Antibody Fv variants against sporulation protein Cse60

The target is sporulation protein Cse60 from Bacillales: MIQVKEFVDADNSYAENKANEFLAGLREEQVVNICYGSVVKSSRDGAEHQRSSILVVYKTNEGQ

The starting Fv, numbered sequentially along each chain: VH: QVQLQQSGPRLVRPSQTLSLTCAISGDSVSRTGNAWSWIRQSPSRGLEWLGRTYYKDSWVNEYAVSVKSRITVNPDTSRNQFTLQLNSVTPEDTALYYCARIDFLELPGAFDYWGQGTLVTVSS VL: QSALTQPASVSGSPGQSITISCTGTSSLDIGYDDVTWYQQHPDKAPKVLLYEDDKRYSGVSSRFSGSKSGNTASLTISGLQAEDQADYHCSSLAGPARYVFGGGTKLTVL

Predicted complex (target, then binder):
């Protein structure tokens, strides 16, 4: 079964650390793709913040 | 279900090597998805992660910077266990030592199963 | 010193609610890192209470809840009971394969 897991960046915190910890739990063959996304969100004060995300697309039950 | 049982000497002399064993039941040391860590606890330092071993396509070992020059964590698949070796110990290495598991996928960042603890004293 | 700061002790009476804080440093922002909370009774290994900031581990009472705002995570225990008297630790992943723990908080139930 194909699953996805998203990890979101902040200004001073890196999504890659969380993503790499998750990836440590997968065999290489279970990783279908790793996608990078970027969005701009407005805060309540109107300021704009770029946030990056890492999406891991992976197989479950692989290796049965 | 998963149980971690520790063994090893409780007294070690300064400059010698501290060696501990953690036997696993209800899981496999070589199962991809889990990591097997050593953590110690002392009044002065609190809980301190030392290092881990896990299998992902090959064996991976990772160690805390503070002990990296002195530590080895080894799996033993035939006995379903993993070991800690900490070289050149000093009295500052006196602590209660735990082995613990992380499930990378279901409980990321959380040590969900712990051994019973082994108090190791480093003294002449 | 610990990279995560916790109060050394907190006390409360049965039935009250208490909150234990866990704050990162300027070099460790736990705002986007998952915080884990452990309970440790005397002479026992730690047991996970919450993971991913606010998710209760299997079998953990709904009296335990978590939150995080900015660089501070909080564990709240409502309906305080005598059995809650223990040490409480927070932890986070401070970098690649670098787990850090708070100094711990001793909860006394009066």
């Amino acid at each position: 079964m194909i699953q996805v897991k998203e990890f979101v960046d902040a200004d001073n915190s890196y999504a890659e650390n969380k993503a790499n910890e998750f990836l440590a739990g997968l065999r290489e063959e279970q990783v279908v793709n790793i996608c990078y996304g970027s969005v701009v969100k407005s805060s309540r004060d109107g300021a704009e913040h770029q946030r990056s995300s890492i999406l891991v697309v992976y197989k479950t039950n692989e290796g049965q | 279900q998963v149980q971690l049982q520790q063994s090893g000497p409780r007294l070690v002399r300064p400059s010698q090597t501290l060696s501990l064993t953690c036997a696993i039941s209800g899981d496999s040391v070589s199962r991809t998805g889990n990591a097997w860590s050593w953590i110690r606890q002392s009044p002065s330092r609190g809980l301190e992660w030392l290092g881990r071993t896990y299998y992902k396509d090959s064996w991976v070992n990772e160690y805390a910077v503070s002990v990296k020059s002195r530590i080895t964590v080894n799996p033993d698949t035939s006995r379903n266990q993993f070991t800690l070796q900490l070289n050149s110990v000093t009295p500052e290495d006196t602590a209660l030592y735990y082995c613990a598991r992380i499930d990378f996928l279901e409980l990321p960042g959380a040590f969900d199963y712990w051994g019973q603890g082994t108090l190791v004293t480093v003294s002449s | 010193q610990s990279a995560l700061t916790q109060p050394a002790s907190v006390s409360g009476s049965p039935g009250q609610s208490i909150t234990i804080s866990c704050t990162g440093t300027s070099s460790l922002d736990i705002g986007y890192d998952d915080v884990t909370w452990y309970q440790q009774h005397p002479d026992k290994a730690p047991k996970v209470l919450l993971y991913e900031d606010d998710k209760r581990y299997s079998g953990v009472s709904s009296r335990f809840s978590g939150s995080k705002s900015g660089n501070t995570a909080s564990l709240t225990i409502s309906g305080l009971q005598a059995e809650d008297q223990a040490d409480y630790h927070c932890s986070s992943l401070a970098g690649p394969a670098r787990y850090v723990f708070g100094g711990g908080t001793k909860l006394t139930v009066l």

All structures and binding effects described here are computed predictions, and none has been measured.

Design 1 puts serine in place of VH Gly33, in CDR-H1. The starting Fv cannot be placed reliably on the target, so the glycine has no contacts we can assign. According to the structural model, the replacement decreases binding. The serine variant has no dependable pose either, which leaves the loss unexplained, and the starting Fv remains the running best.

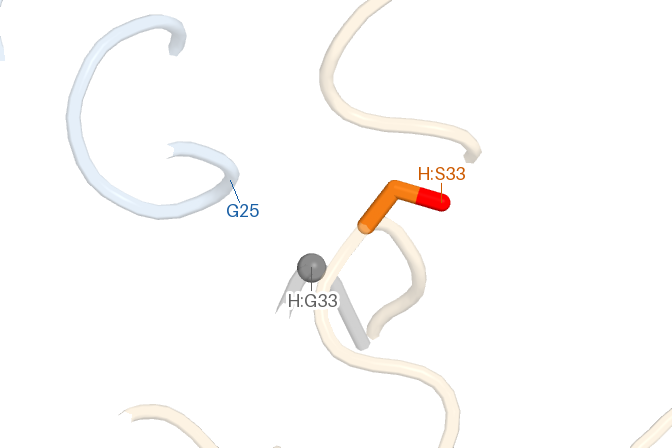
Serine in place of VH Gly33 near target Gly25, with the old residue in gray, the new one in orange and the target in blue. Only one of the repeated predictions is pictured each time, with dashes for its possible hydrogen bonds; the text counts only contacts that most of the models share.

Design 2 has tryptophan in place of VL Asp34, in CDR-L1, again with no trustworthy contacts for the old residue. Adding the tryptophan should make binding tighter. The complex now has a defined pose, with the indole lying against target Phe7 and Lys18. A broad ring probably covers the phenyl group and the lysine's aliphatic stem as a short carboxylate cannot. This becomes the running best.

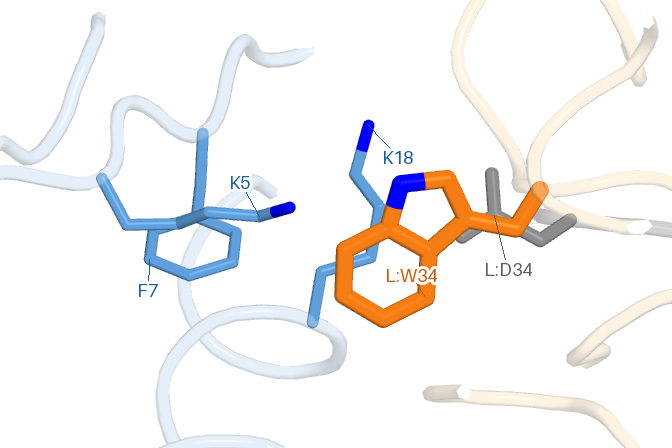
Tryptophan in place of VL Asp34, with target Lys5, Phe7 and Lys18.

Design 3 tries glutamine in place of VL Leu93, a CDR-L3 residue that rests against target Asn17. Predicted affinity falls relative to the running best, and the pose becomes uncertain. Although Asn17 is polar, the leucine may be supplying a snug nonpolar fit against the target helix that a flexible amide does not reproduce. Leu93 stays.

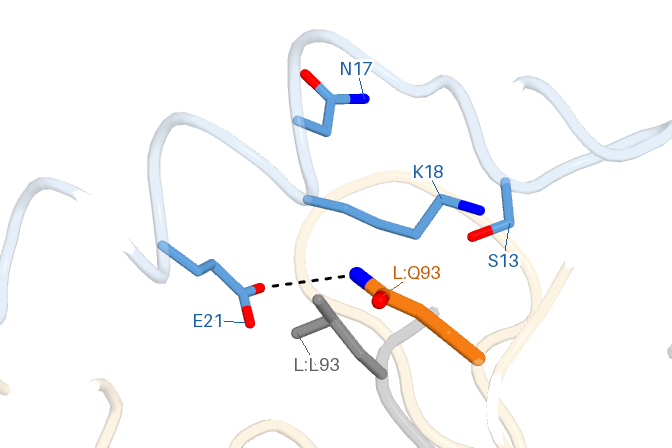
Glutamine in place of VL Leu93, with target Ser13, Asn17, Lys18 and Glu21.

Design 4 puts tyrosine in place of VL Glu52, in CDR-L2, where the glutamate only grazes target Lys5. The replacement is predicted to weaken binding and is dropped. No reliable pose emerges, so the cause is open: the acid may offer some long-range attraction to the lysine, or the ring may be too bulky here.

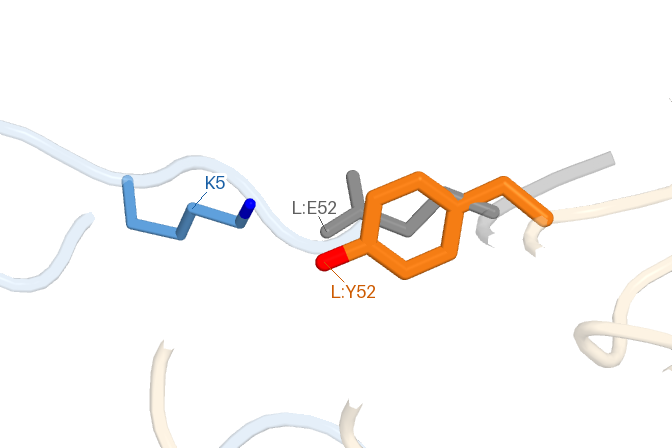
Tyrosine in place of VL Glu52, beside target Lys5.

Design 5 has threonine in place of VL Asp29, a CDR-L1 residue in glancing contact with target Asn12. In the model, binding is essentially unaffected. The threonine packs against Asn12 and hydrogen bonds to it, but such a bond may do little more than replace one with water. The running best keeps its aspartate.

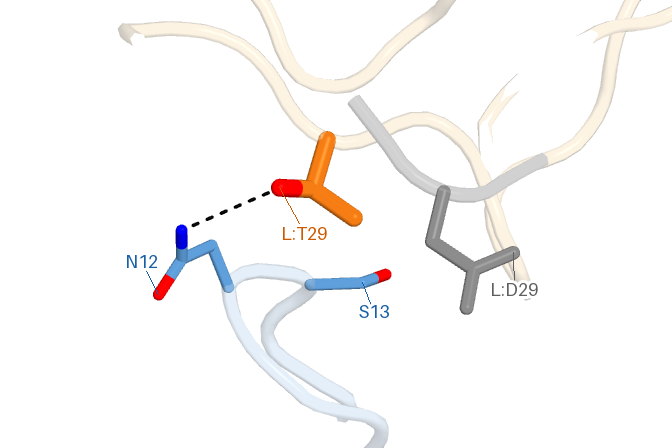
Threonine in place of VL Asp29, with target Asn12 and Ser13.

Design 6 introduces arginine in place of VL Tyr99, which hydrogen bonds from CDR-L3 to target Glu21. The arginine is expected to make binding weaker. A salt bridge looks plausible on paper, yet the Fv no longer settles into a clear pose. The rigid ring likely presents its hydroxyl with a geometry that a long, mobile cation cannot match, and Tyr99 is retained.

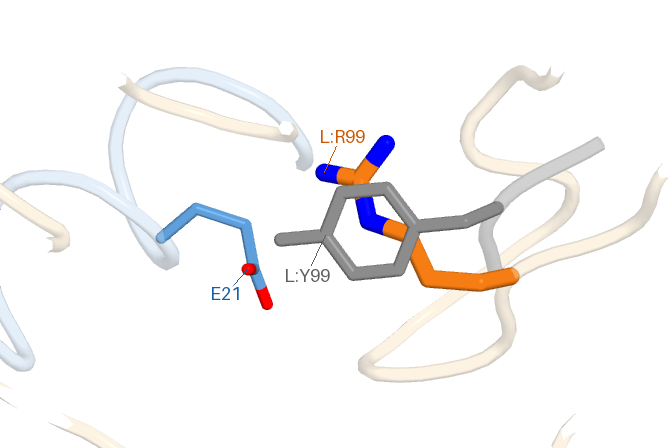
Arginine in place of VL Tyr99, beside target Glu21.

Design 7 puts histidine in place of VL Tyr32, in CDR-L1. The tyrosine touches target Ala10, and its backbone hydrogen bonds to target Lys18. For this variant, computed affinity stays about level. Histidine keeps both interactions, adds a hydrogen bond to target Asp9 and packs against Asp9 and Tyr14. The cost of desolvating polar groups may cancel these additions, and the replacement is not carried forward.

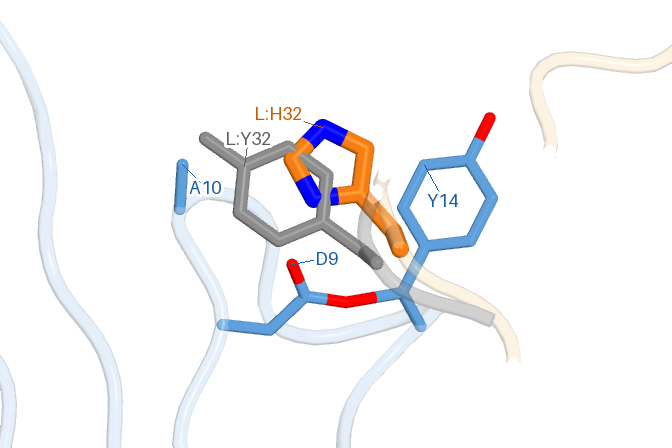
Histidine in place of VL Tyr32, with target Asp9, Ala10 and Tyr14 and the old binder superposed on the new pose.

Design 8 tries arginine in place of VH Tyr54, a CDR-H2 residue that lies against target Ala24. This weakens modelled binding and leaves the placement of the Fv in doubt. An alanine methyl offers nothing to a charge, so the aromatic ring is presumably the better cover for it. Tyr54 stays.

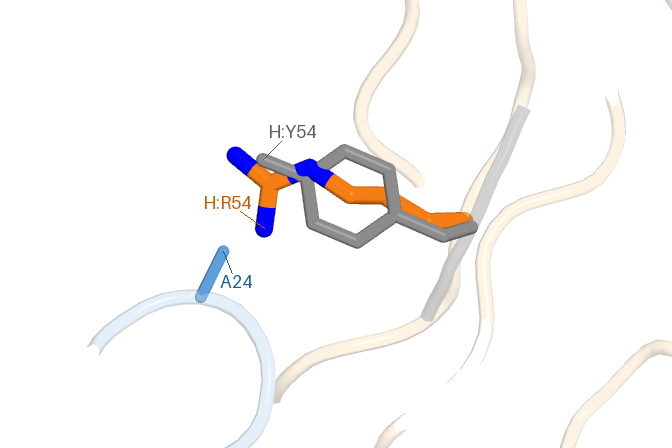
Arginine in place of VH Tyr54, beside target Ala24.

Design 9 has arginine in place of VH Phe104, in CDR-H3. The phenylalanine sits on the target helix, across Glu21, Ala24 and Gly25. According to the model, the replacement decreases binding greatly, and it is discarded. There is no dependable pose to inspect, but burying a guanidinium against alanine and glycine probably costs more than the nearby glutamate can repay.

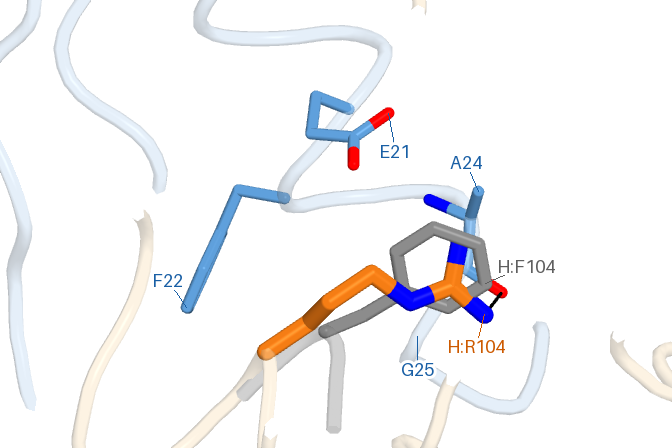
Arginine in place of VH Phe104, with target Glu21, Phe22, Ala24 and Gly25.

Design 10 puts lysine in place of VH Phe104, over the same target patch of Glu21, Ala24 and Gly25. Lysine is expected to make binding much weaker, so it too is set aside. The pose is again unresolved. That a slimmer cation also fails suggests the trouble lies with charge at this spot, beyond the particular shape of arginine.

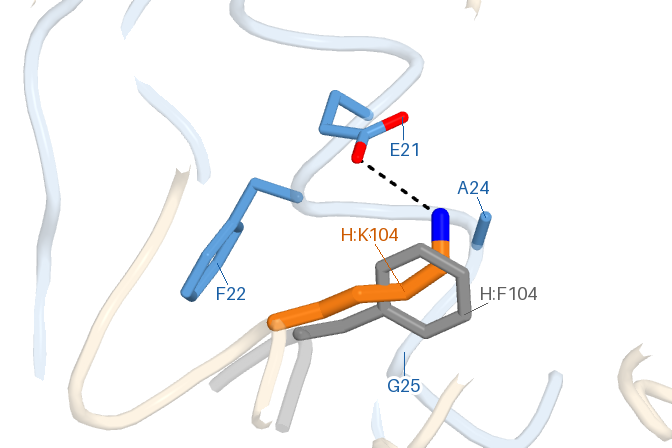
Lysine in place of VH Phe104, with target Glu21, Phe22, Ala24 and Gly25.

Design 11 uses tyrosine in place of VH Phe104, adding a hydroxyl to the ring that meets target Glu21, Ala24 and Gly25. Predicted affinity falls steeply relative to the running best, which is unchanged. With no credible pose, we can only infer that the hydroxyl lacks either room or a hydrogen-bonding partner.

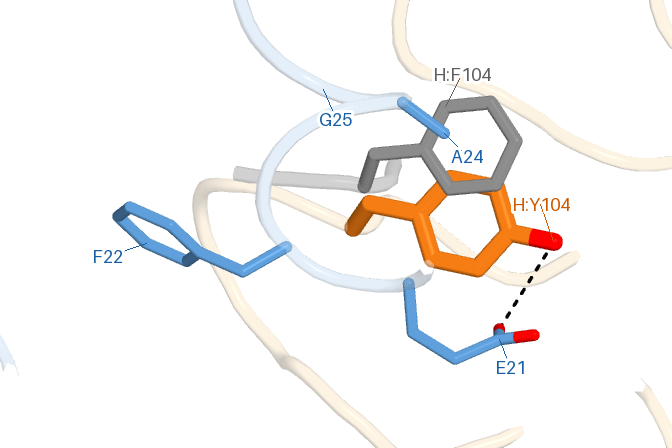
Tyrosine in place of VH Phe104, with target Glu21, Phe22, Ala24 and Gly25.

Design 12 has leucine in place of VH Phe104, exchanging the ring on that helical patch for a branched aliphatic group. The replacement strengthens predicted binding and joins the running best. Leucine touches the same target residues, Glu21, Ala24 and Gly25. Elsewhere, VH Lys56 moves its hydrogen bond from the backbone of target Leu23 to that of Leu26, and VL Asp29 and Tyr32 both come against target Tyr14. A smaller, wholly nonpolar side chain seems to let the Fv seat more comfortably, which fits the results with arginine, lysine and tyrosine.

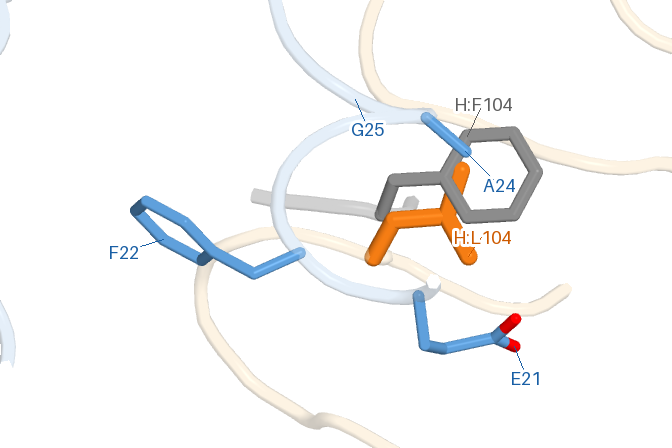
Leucine in place of VH Phe104, with target Glu21, Phe22, Ala24 and Gly25.

Design 13 puts threonine in place of VH Leu105, the next CDR-H3 residue, which packs against target Phe22, Gly25 and Leu26. The model indicates that binding decreases. Threonine reaches the same residues, while VH Lys56 returns from the backbone of target Leu26 to that of Leu23. A shorter, partly polar side chain probably fills this hydrophobic patch less well, and Leu105 is kept.

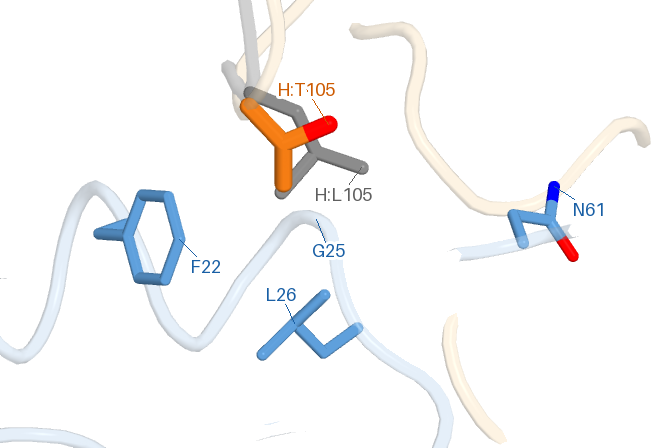
Threonine in place of VH Leu105, with target Phe22, Gly25, Leu26 and Asn61.

Design 14 tries glutamine in place of VL Ile30, a CDR-L1 residue with no persistent target contact. Adding glutamine is predicted to make binding much tighter, and this becomes the running best. The backbone of Gln30 hydrogen bonds to target Asn17. VL Tyr32 gains a main-chain hydrogen bond with the backbone of target Asn12, and VL Asp33 now packs against and hydrogen bonds to target Ser13. In exchange, VL Asp29 and Tyr32 leave target Tyr14, and Tyr32 also leaves target Asp9. The benefit appears to come from reseating the loop, though the contacts do not show how the glutamine side chain brings that about.

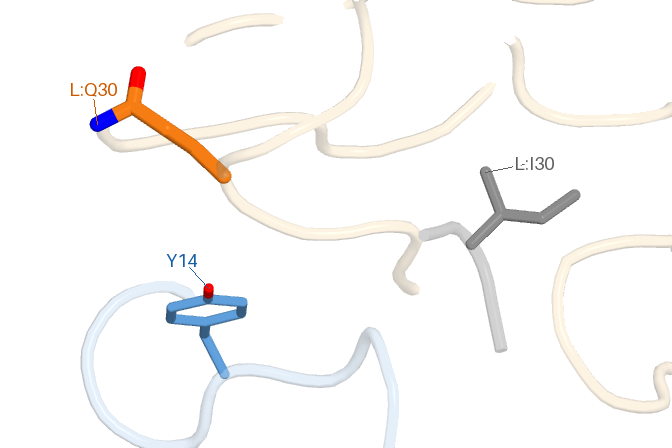
Glutamine in place of VL Ile30, with target Tyr14 and the old binder superposed on the new pose.

Design 15 has methionine in place of VL Leu93, which now lies against target Asn17 and Lys18. For this variant, computed affinity falls. Methionine keeps those contacts and extends to target Glu21, but VL Tyr99 loses its packing on that glutamate, so the longer chain may be crowding its neighbor. Together with the glutamine result, this points to a preference for the compact, branched leucine, which stays.

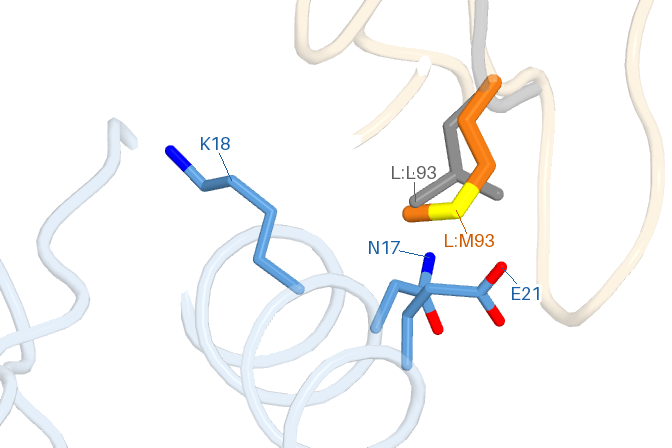
Methionine in place of VL Leu93, with target Asn17, Lys18 and Glu21.

Design 16 puts phenylalanine in place of VH Leu105, whose target partners are Phe22, Gly25 and Leu26. The replacement weakens modelled binding and is not kept. The ring still meets Phe22 and Leu26 and reaches target Tyr58, but it gives up Gly25. Since threonine also does worse, the site seems to suit a medium-sized hydrophobe that can stay close to the helix.

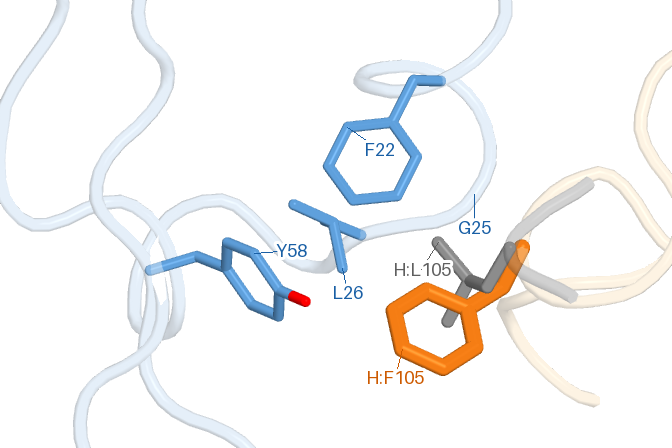
Phenylalanine in place of VH Leu105, with target Phe22, Gly25, Leu26 and Tyr58.

Design 17 has aspartate in place of VL Trp34, restoring the starting residue where the indole covers target Phe7, Lys18 and Glu21. According to the structural model, binding decreases sharply. The aspartate only brushes Lys18, despite their opposite charges, and the pose shifts. VL Leu93 picks up target Glu21, but VL Gln30 loses its backbone hydrogen bond to target Asn17, and VL Asp33 no longer packs against target Ser13. The tryptophan thus appears to brace the rest of CDR-L1, and it is retained.

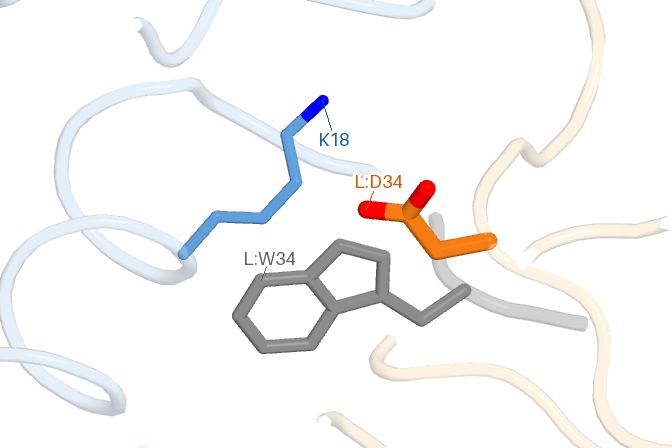
Aspartate in place of VL Trp34, with target Lys18 and the old binder superposed on the new pose.

The best overall is design 14, which combines VL Trp34, VH Leu104 and VL Gln30. Its interface is modelled with confidence, and it is predicted to bind far better than the starting Fv.

Its sequence is: VH: QVQLQQSGPRLVRPSQTLSLTCAISGDSVSRTGNAWSWIRQSPSRGLEWLGRTYYKDSWVNEYAVSVKSRITVNPDTSRNQFTLQLNSVTPEDTALYYCARIDLLELPGAFDYWGQGTLVTVSS VL: QSALTQPASVSGSPGQSITISCTGTSSLDQGYDWVTWYQQHPDKAPKVLLYEDDKRYSGVSSRFSGSKSGNTASLTISGLQAEDQADYHCSSLAGPARYVFGGGTKLTVL

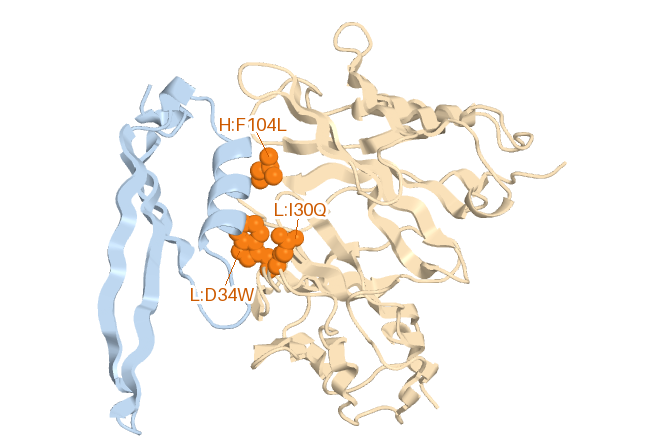
The whole final complex, with the target in pale blue, the binder in pale orange and the side chains that differ from the start as orange spheres.

Against Cse60, the predictions favor a binder that lays well-fitted nonpolar side chains along the helix running from Asn17 to Gly25. Leucine is the best residue tried at VH 104, over target Glu21, Ala24 and Gly25, at VH 105, against Phe22, Gly25 and Leu26, and at VL 93, against Asn17 and Lys18. Aromatic residues are favored at VL 34, where tryptophan spans target Phe7, Lys18 and Glu21, at VH 54, where tyrosine covers Ala24, and at VL 99, where tyrosine hydrogen bonds to Glu21.

Polar contacts complete the modelled interface. Glutamine is strongly preferred to isoleucine at VL 30, apparently because CDR-L1 can then hydrogen bond to target Asn12, Ser13 and Asn17. VL Asp33 forms a salt bridge with target Lys18, as VH Arg52 does with target Glu21, and VH Lys56 bonds to the target backbone at Leu26, though these binder positions are not varied here. VH Gly33 makes a main-chain hydrogen bond with target Gly25, and glycine does better there than serine in the starting Fv. VL 29 and VL 32 tolerate the replacements tried without benefiting from them.

The predictions argue against trading a packing residue for a charged one merely because an opposite charge is near, whether at VH 104, VL 99 or VL 34. They also disfavor aromatic bulk or added polarity at the CDR-H3 leucines, unbranched glutamine or methionine at VL 93, and tyrosine at VL 52. Reaching additional target residues is not enough on its own: predicted affinity seems to depend more on how well each side chain fits and lets its neighbors settle.